Engineer: The target is a DUF3347 domain-containing protein from Bacteroidota, possibly just one domain of it. The site is a mostly helical surface that combines a hydrophobic stretch near the N-terminus with a more polar, charged region.

The target sequence is: MKKIFLIVAFVATFSAQNGFAQDNTNDSKPGQLLDLYYQIKDALLKGNPALAATTAEAFSKTALAVKGLPEADRKVLLKDASALSSTKDLKEQRVYLVDFSEHMYALAKSVKLSTDPIYKIWCPMKKANWLSKESAIKNPYYGSAMLTCGKVTETLK

The starting design, an 83-residue minibinder with two helices, is: WFLIIAIILFLIFQLIYVKMVKKMKKMKKEIQKKINKNNKKNKKTQDKLIDLQILLQKIMSKMQKIHQKINILFFIFLLLLLD

This is the structural model for those sequences.
């Protein structure tokens, strides 16, 4: 009886403490950064700067929590995400996407982020790349104005 | 007697830990505010703020791991006292 009460009290206290200190650091994986990158890119494709900024905040939280990420890549990606989340101006966010895409591709080359192919797509009008889960050309820099401006130049498997 | 004292000390330890986590979460929010406010104004300041943000996250992660280890050790200690 007394041992059971102590165990129940300890478990209840431990559970309450975990609830107060709730932090999902152990669940974060490098592949989640790629998924969030795609969501940011797709938000800019659809012309939704509020969603892009909110998703960039989520990217920052994940980048801080991911273990095994090279520190130089973590710092650079945090700078990119901070720039994207700091503005609601779609035009500025699309400028920030240029370097963000290059830095994500560099990370993808050094760390296995996905079992699926990563397509690097070049837009000659913007003189910039973006990364896509699909080979279909949906340009996030111009959206509907020049949706199909681009060509897959590299594929990372 | 010893069981009551042990339970009280453990509860005090848990309260201190919760207060520390709350302070560190507040500090994390303040650093993020400074990062947003300083956006593109001063690259050196932005770089230092991001370094501090990374350091704070590492400290919080280490504190969580240490707290878990202390909880496990305390539970083992209580079981030994009951024998």
């Amino acid at each position: 009886m007394k041992k059971i009460f102590l165990i129940v009290a300890f478990v209840a206290t431990f559970s309450a403490q975990n609830g107060f200190a709730q932090d999902n650091t152990n669940d974060s994986k490098p592949g989640q950064l790629l998924d969030l990158y795609y969501q940011i890119k797709d938000a800019l494709l659809k012309g939704n700067p509020a969603l892009a900024a909110t998703t960039a905040e989520a990217f920052s939280k994940t980048a801080l929590a991911v273990k095994g990420l090279p520190e130089a890549d973590r710092k650079v990606l945090l700078k990119d995400a901070s720039a994207l989340s700091s503005t609601k101006d779609l035009k500025e966010q699309r400028v920030y996407l240029v370097d963000f895409s290059e830095h994500m591709y560099a990370l993808a080359k050094s760390v296995k982020l996905s079992t699926d192919p990563i397509y690097k797509i070049w837009c000659p009008m913007k003189k910039a790349n973006w990364l896509s889960k699909e080979s279909a050309i949906k340009n996030p820099y111009y959206g509907s104005a020049m949706l199909t401006c681009g060509k897959v130049t590299e594929t990372l498997k | 007697w010893f069981l009551i004292i042990a339970i009280i000390l453990f509860l005090i330890f848990q309260l201190i830990y919760v207060k520390m986590v709350k302070k560190m979460k507040k500090m994390k929010k303040e650093i993020q505010k400074k990062i947003n406010k300083n956006n593109k104004k001063n690259k050196k300041t932005q770089d230092k703020l991001i370094d501090l943000q990374i350091l704070l996250q590492k400290i919080m992660s280490k504190m969580q791991k240490i707290h878990q280890k202390i909880n496990i050790l305390f539970f083992i200690f209580l079981l030994l006292l009951l024998d």

Analyst: All structures and binding outcomes here are computational estimates, and none has been measured. Each variant is made from the best design so far, the incumbent, and compared with it.

Engineer: What does N36->K, in the binder's first helix, do?

Analyst: Predicted binding is stronger, and this variant becomes the incumbent. The asparagine only grazes target S85, whereas the longer, positive lysine forms a salt bridge with target E57. The pose also shifts, bringing binder I7, V18 and V21 against target F5, A16 and F20 while a hydrogen bond to target S82 disappears. Both the charge pair and the new packing may contribute.

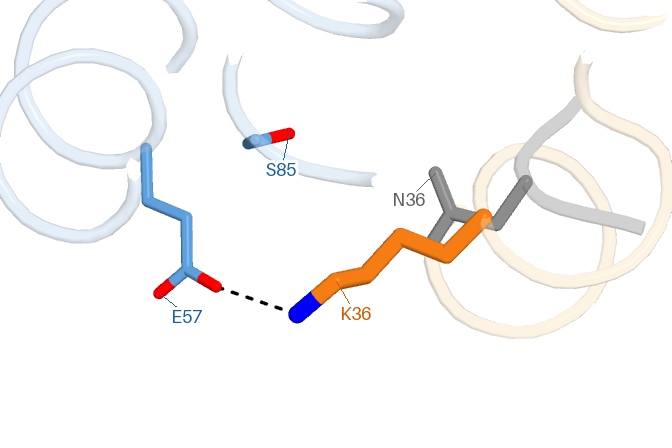
N36->K beside target E57 and S85, with the old side chain gray, the new one orange and target residues blue. Each close-up shows one of several predicted models, with close polar atoms joined by dashes; some don't hold up in repeat predictions, and the text doesn't count them.

Engineer: And N39->D, one turn along?

Analyst: That weakens predicted binding, so N39 stays. Both side chains rest against target S86 and hydrogen-bond to it, so the local contacts don't explain the drop. The added charge may be unwelcome, or the packing lost at target F5, T13 and A16 may outweigh gains elsewhere.

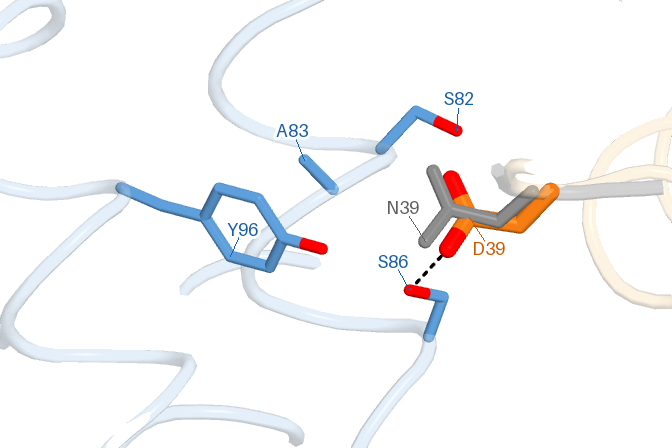
N39->D with target S82, A83, S86 and Y96.

Engineer: How does K25->I + Q64->L + Q68->Y fare?

Analyst: Predicted binding is about the same, and the incumbent stands. In the first helix, I25 gives up a hydrogen bond to the backbone of target G19 and lies against target D23. In the second, position 64 moves from target F20 to A21, and Y68 trades a hydrogen bond with target Q17 for packing against target F14 and Q17. The gains and losses appear to cancel.

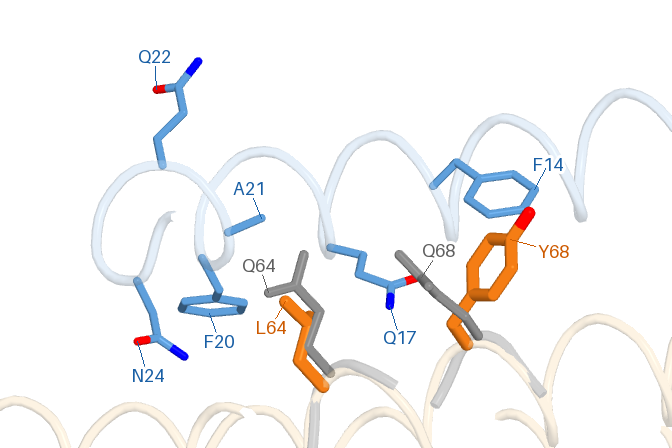
Q64->L + Q68->Y with target F14, Q17, F20 and A21.

Engineer: What about I7->Y + Q53->M + Q64->R + F75->D?

Analyst: Predicted binding is far weaker, and the edits are dropped. In the incumbent, binder I7, Q53 and Q64 meet target F5, L64 and F20 respectively, while binder F75 covers target A9, F10 and T13. The variant cannot be placed reliably, so its contacts are unknown. An aspartate facing that largely nonpolar patch is a plausible cost, but no edit is isolated.

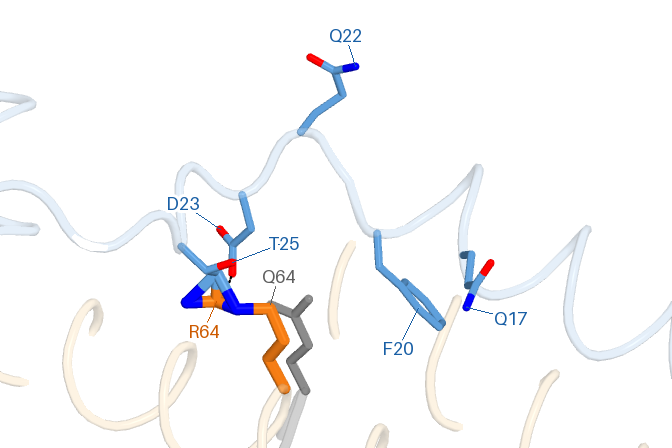
Q64->R with target Q17, F20, Q22 and D23.

Engineer: What comes of N71->T in the second helix?

Analyst: It leaves predicted binding essentially unchanged and is not kept. The asparagine sits against target T13, while the threonine only brushes T13 and Q17. Binder H67 gains a hydrogen bond to target Q17, perhaps offsetting contacts lost along the first helix.

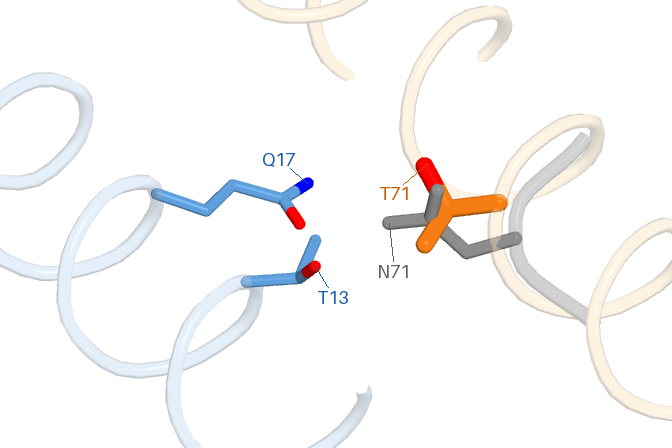
N71->T with target T13 and Q17.

Engineer: And Q14->D + Y17->E + V18->Y + I54->H?

Analyst: The incumbent stays, because predicted binding is much weaker. No dependable pose emerges. Before the edits, binder Q14, Y17 and V18 face the target's stretch from A12 to F20, and binder I54 nestles against target R74, K75 and L78. Two acids and a bulky ring may suit the first surface poorly, and histidine may disturb the second, but their effects cannot be separated.

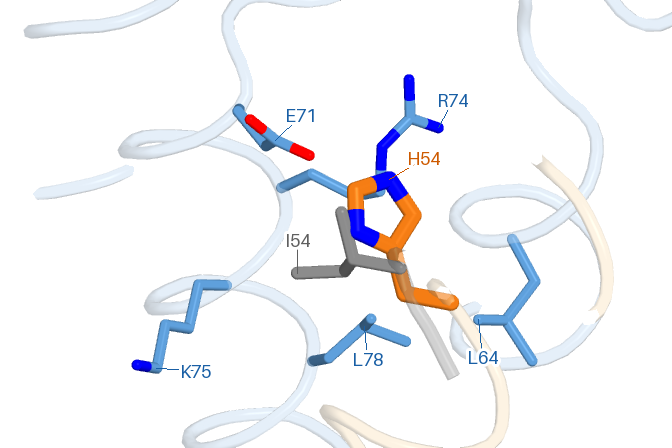
I54->H with target L64, E71, R74, K75 and L78.

Engineer: What happens with L82->E, near the binder's C-terminus?

Analyst: Predicted binding hardly moves, so L82 remains. The leucine's packing against target K2 and L6 gives way to a backbone hydrogen bond with K2, and binder Q14 settles against target A12. It looks like an even exchange.

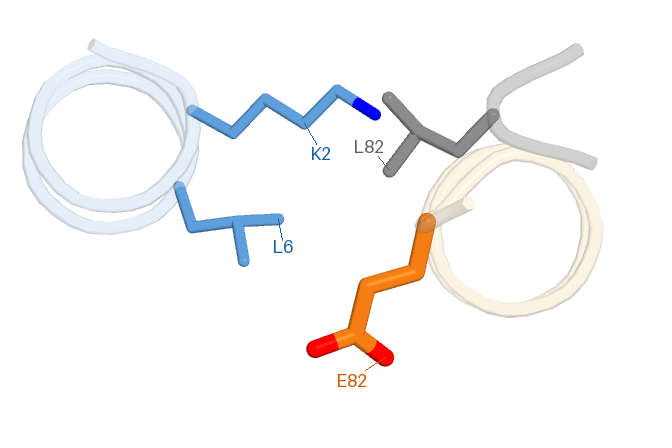
L82->E with target K2 and L6.

Engineer: How about F10->L + V21->L + K25->Q + Q46->E?

Analyst: This variant has weaker predicted binding and is set aside. Binder V21 and K25 both lean on target F20, with K25 also hydrogen-bonding to the backbone of target G19, whereas their replacements make only glancing contact. Binder position 10 loses its light touch, and 46 stays marginal. The pose shifts too, breaking the salt bridge from binder K40 to target E92. A looser hold around target F20 may be part of the cost.

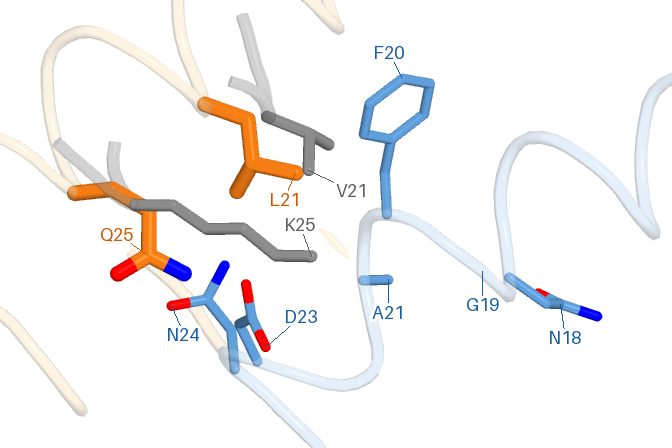
K25->Q + V21->L with target G19, F20, A21 and D23.

Engineer: What does Q57->H + N71->T + F75->H give, all in the second helix?

Analyst: Stronger predicted binding, and all three edits carry forward. H57 keeps the glutamine's contact with target L64, adds a hydrogen bond to its backbone and reaches target A65. T71 still meets target T13, and H75 retains target A9 and T13 while losing F10 in this model. Since N71->T alone changes little, the histidines are the likelier contributors, with H57 showing the clearer gain in contacts.

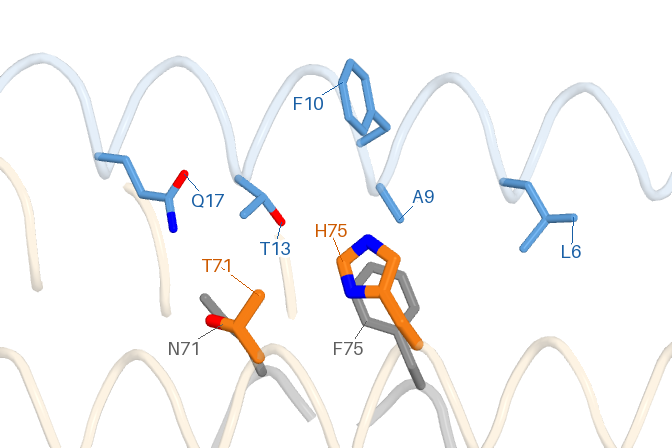
F75->H + N71->T with target A9, F10, T13 and Q17.

Engineer: And K36->H + N39->I + K58->R + S61->E?

Analyst: Predicted binding strengthens, making this the incumbent. H36 exchanges the salt bridge to target E57 for packing along target S82, S85 and S86 and a hydrogen bond to S85. I39 loses the hydrogen bond to target S86 and lies against S82 and A83.

In the second helix, E61 forms a salt bridge with target K67, where the serine only skimmed target N26, and binder K65 no longer crowds that lysine. R58 is mixed, trading a salt bridge with target E71 for a hydrogen bond to the backbone of target L64, close to the target's positive K67 and R74. The new charge pair may help, though the four edits share the result.

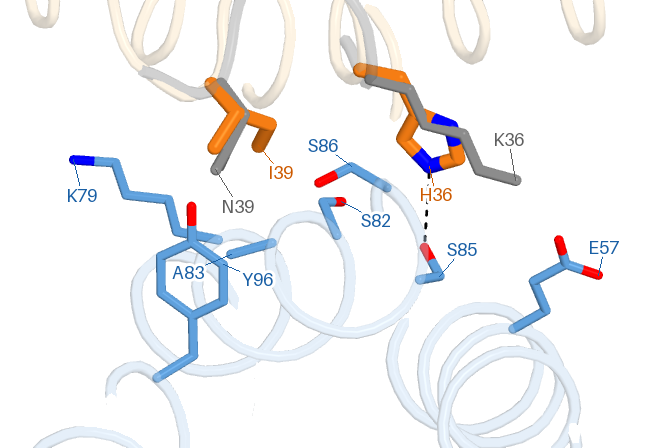
N39->I + K36->H with target E57, S82, A83, S85 and S86.

Engineer: What does H36->Y do on its own?

Analyst: Predicted binding stays level, and H36 is retained. Tyrosine covers the same target serines and also hydrogen-bonds to S85, which suggests that either polar ring can do this job.

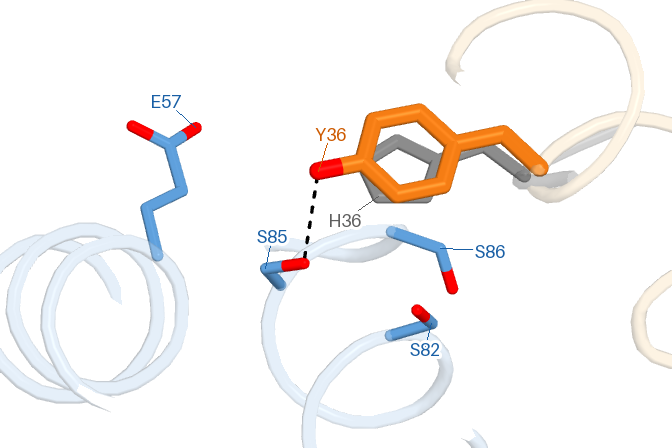
H36->Y with target E57, S82, S85 and S86.

Engineer: How does F2->P + Q46->V + L82->V turn out?

Analyst: It gives stronger predicted binding and takes over as incumbent. The contacts explain little of this. Binder position 2 has no stable partner before or after, 46 still grazes target K79, and V82 meets target K2 and L6 as leucine does. Binder I4 newly touches target F5, so proline might be adjusting the start of the first helix, but that is conjecture.

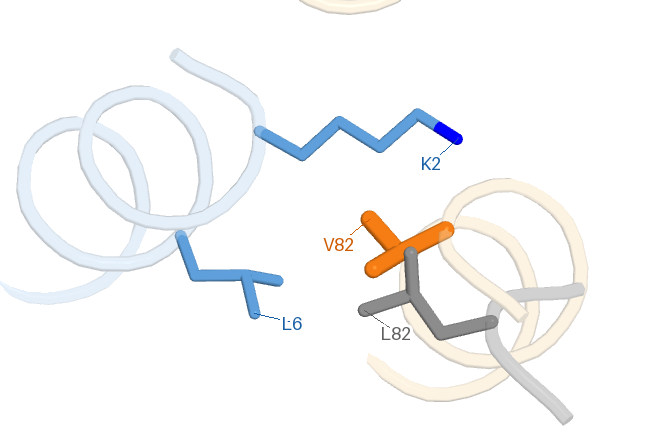
L82->V with target K2 and L6.

Engineer: What about M20->T + H36->K + Q53->L?

Analyst: There is no real change in predicted binding, so none is adopted. Binder position 20 has no lasting contact either way, and L53 meets target L64 just as glutamine does. K36 recovers the salt bridge to target E57 in place of the hydrogen bond to target S85, apparently a fair trade.

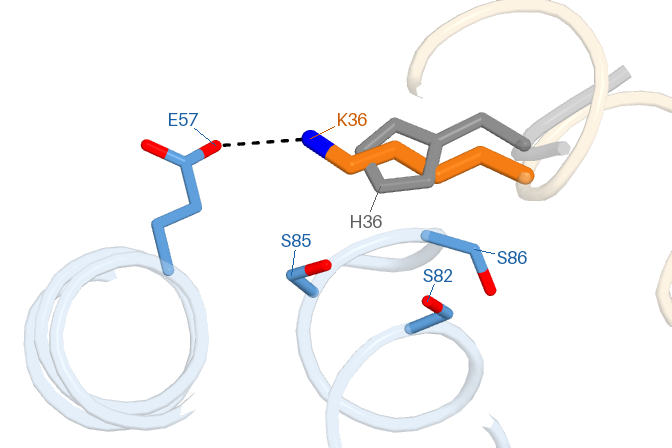
H36->K with target E57, S82, S85 and S86.

Engineer: And I50->A + D51->Q + I54->L, in the second helix?

Analyst: Predicted binding becomes far weaker, and the incumbent holds. Binder I50 and I54 normally flank target L78 and touch the neighbouring R74, K75 and K79, while binder D51 pairs with target K75. Alanine removes bulk, glutamine removes the charge and leucine changes the branching. With no trustworthy pose for the variant, the inference is only that this cluster matters as a group.

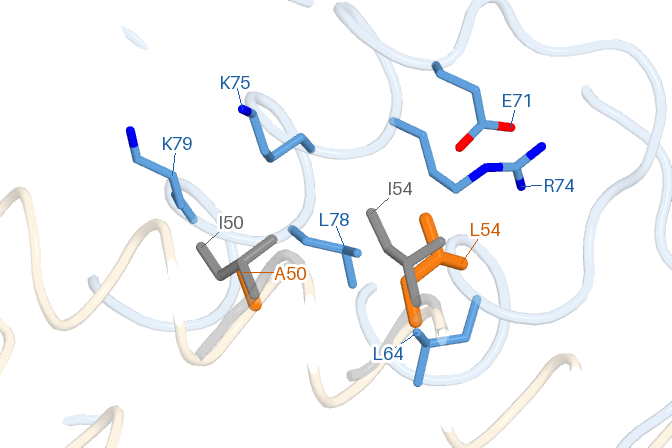
I54->L + I50->A with target R74, K75, L78 and K79.

Engineer: What follows from W1->S + H36->K + H67->N?

Analyst: Much the same predicted binding, so the edits are left out. Binder position 1, in the terminal loop, has no steady partner, and N67 loses only faint contact with target A16 and Q17. K36 again pairs with target E57, while some packing at target V8 and A9 is lost. Lysine keeping pace in two variants hints that the earlier gain involving K36->H owes more to its companion edits.

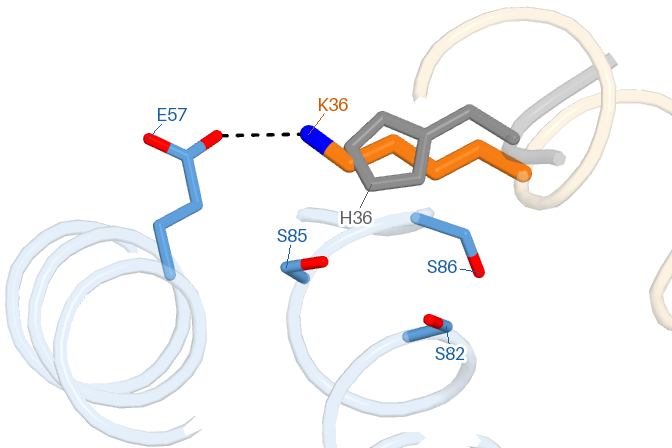
H36->K beside target E57, S82, S85 and S86.

Engineer: And L80->I?

Analyst: Predicted binding is effectively unchanged, and L80 stays. Neither side chain engages the target from this spot late in the second helix, which probably explains why such a conservative swap matters little.

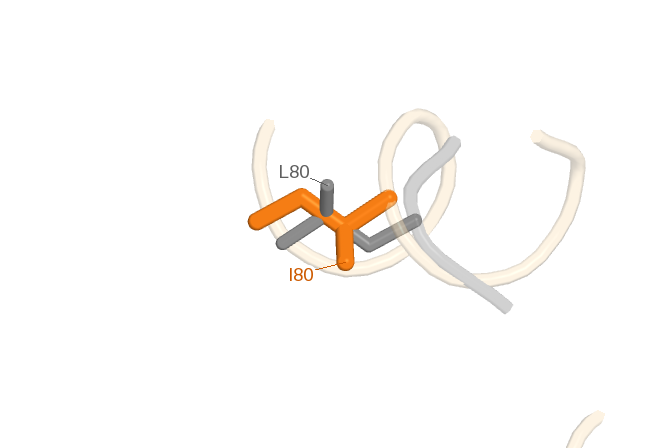
L80->I, with no target residue close enough to be drawn.

Engineer: Which design is best overall?

Analyst: The one carrying F2->P + N36->H + N39->I + Q46->V + Q57->H + K58->R + S61->E + N71->T + F75->H + L82->V. Its predicted binding is far stronger than the starting design's, and its interface is modelled with confidence.

Its sequence is: WPLIIAIILFLIFQLIYVKMVKKMKKMKKEIQKKIHKNIKKNKKTVDKLIDLQILLHRIMEKMQKIHQKITILFHIFLLLLVD

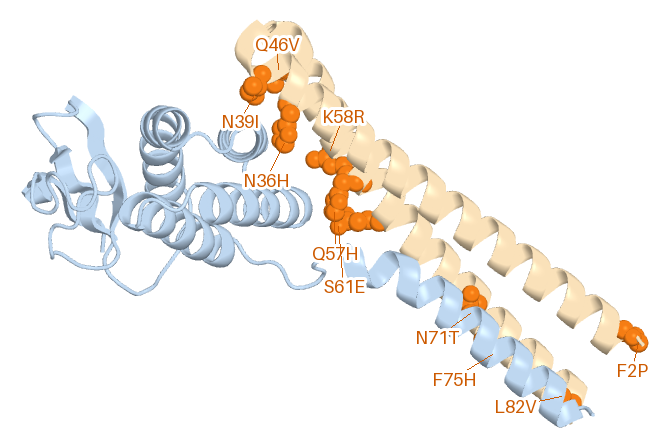
The whole final complex, with the target pale blue, the binder pale orange and side chains that differ from the start as orange spheres.

Engineer: So what does this target want from a binder?

Analyst: The predictions favor hydrophobic packing bordered by matching charges. Binder I50 and I54 sit around target L78, while binder D47, D51 and E61 pair with target K79, K75 and K67. In the final model, binder K40 and R58 pair with target E92 and E71. Histidine at binder 57 offers both packing and a hydrogen bond to the backbone of target L64. Binder 36 accepts lysine reaching target E57 or a polar ring over the serines, and isoleucine fits at 39.

Along the target's N-terminal stretch, the predictions favor mostly nonpolar partners: binder L3, I4 and I7 at target F5, binder V18 at target A16, binder V21 and M60 at target F20, and binder L78, L79 and V82 at target L6. Binder K25 adds polar contacts with target G19 and D23, and an aromatic ring suits binder 75.

They disfavor aspartate at binder 39 and the combined replacement of binder I50, D51 and I54. Acids at binder 14, 17 or 75 and edits that loosen the hold on target F20 also look best avoided, though that evidence comes only from variants with several edits.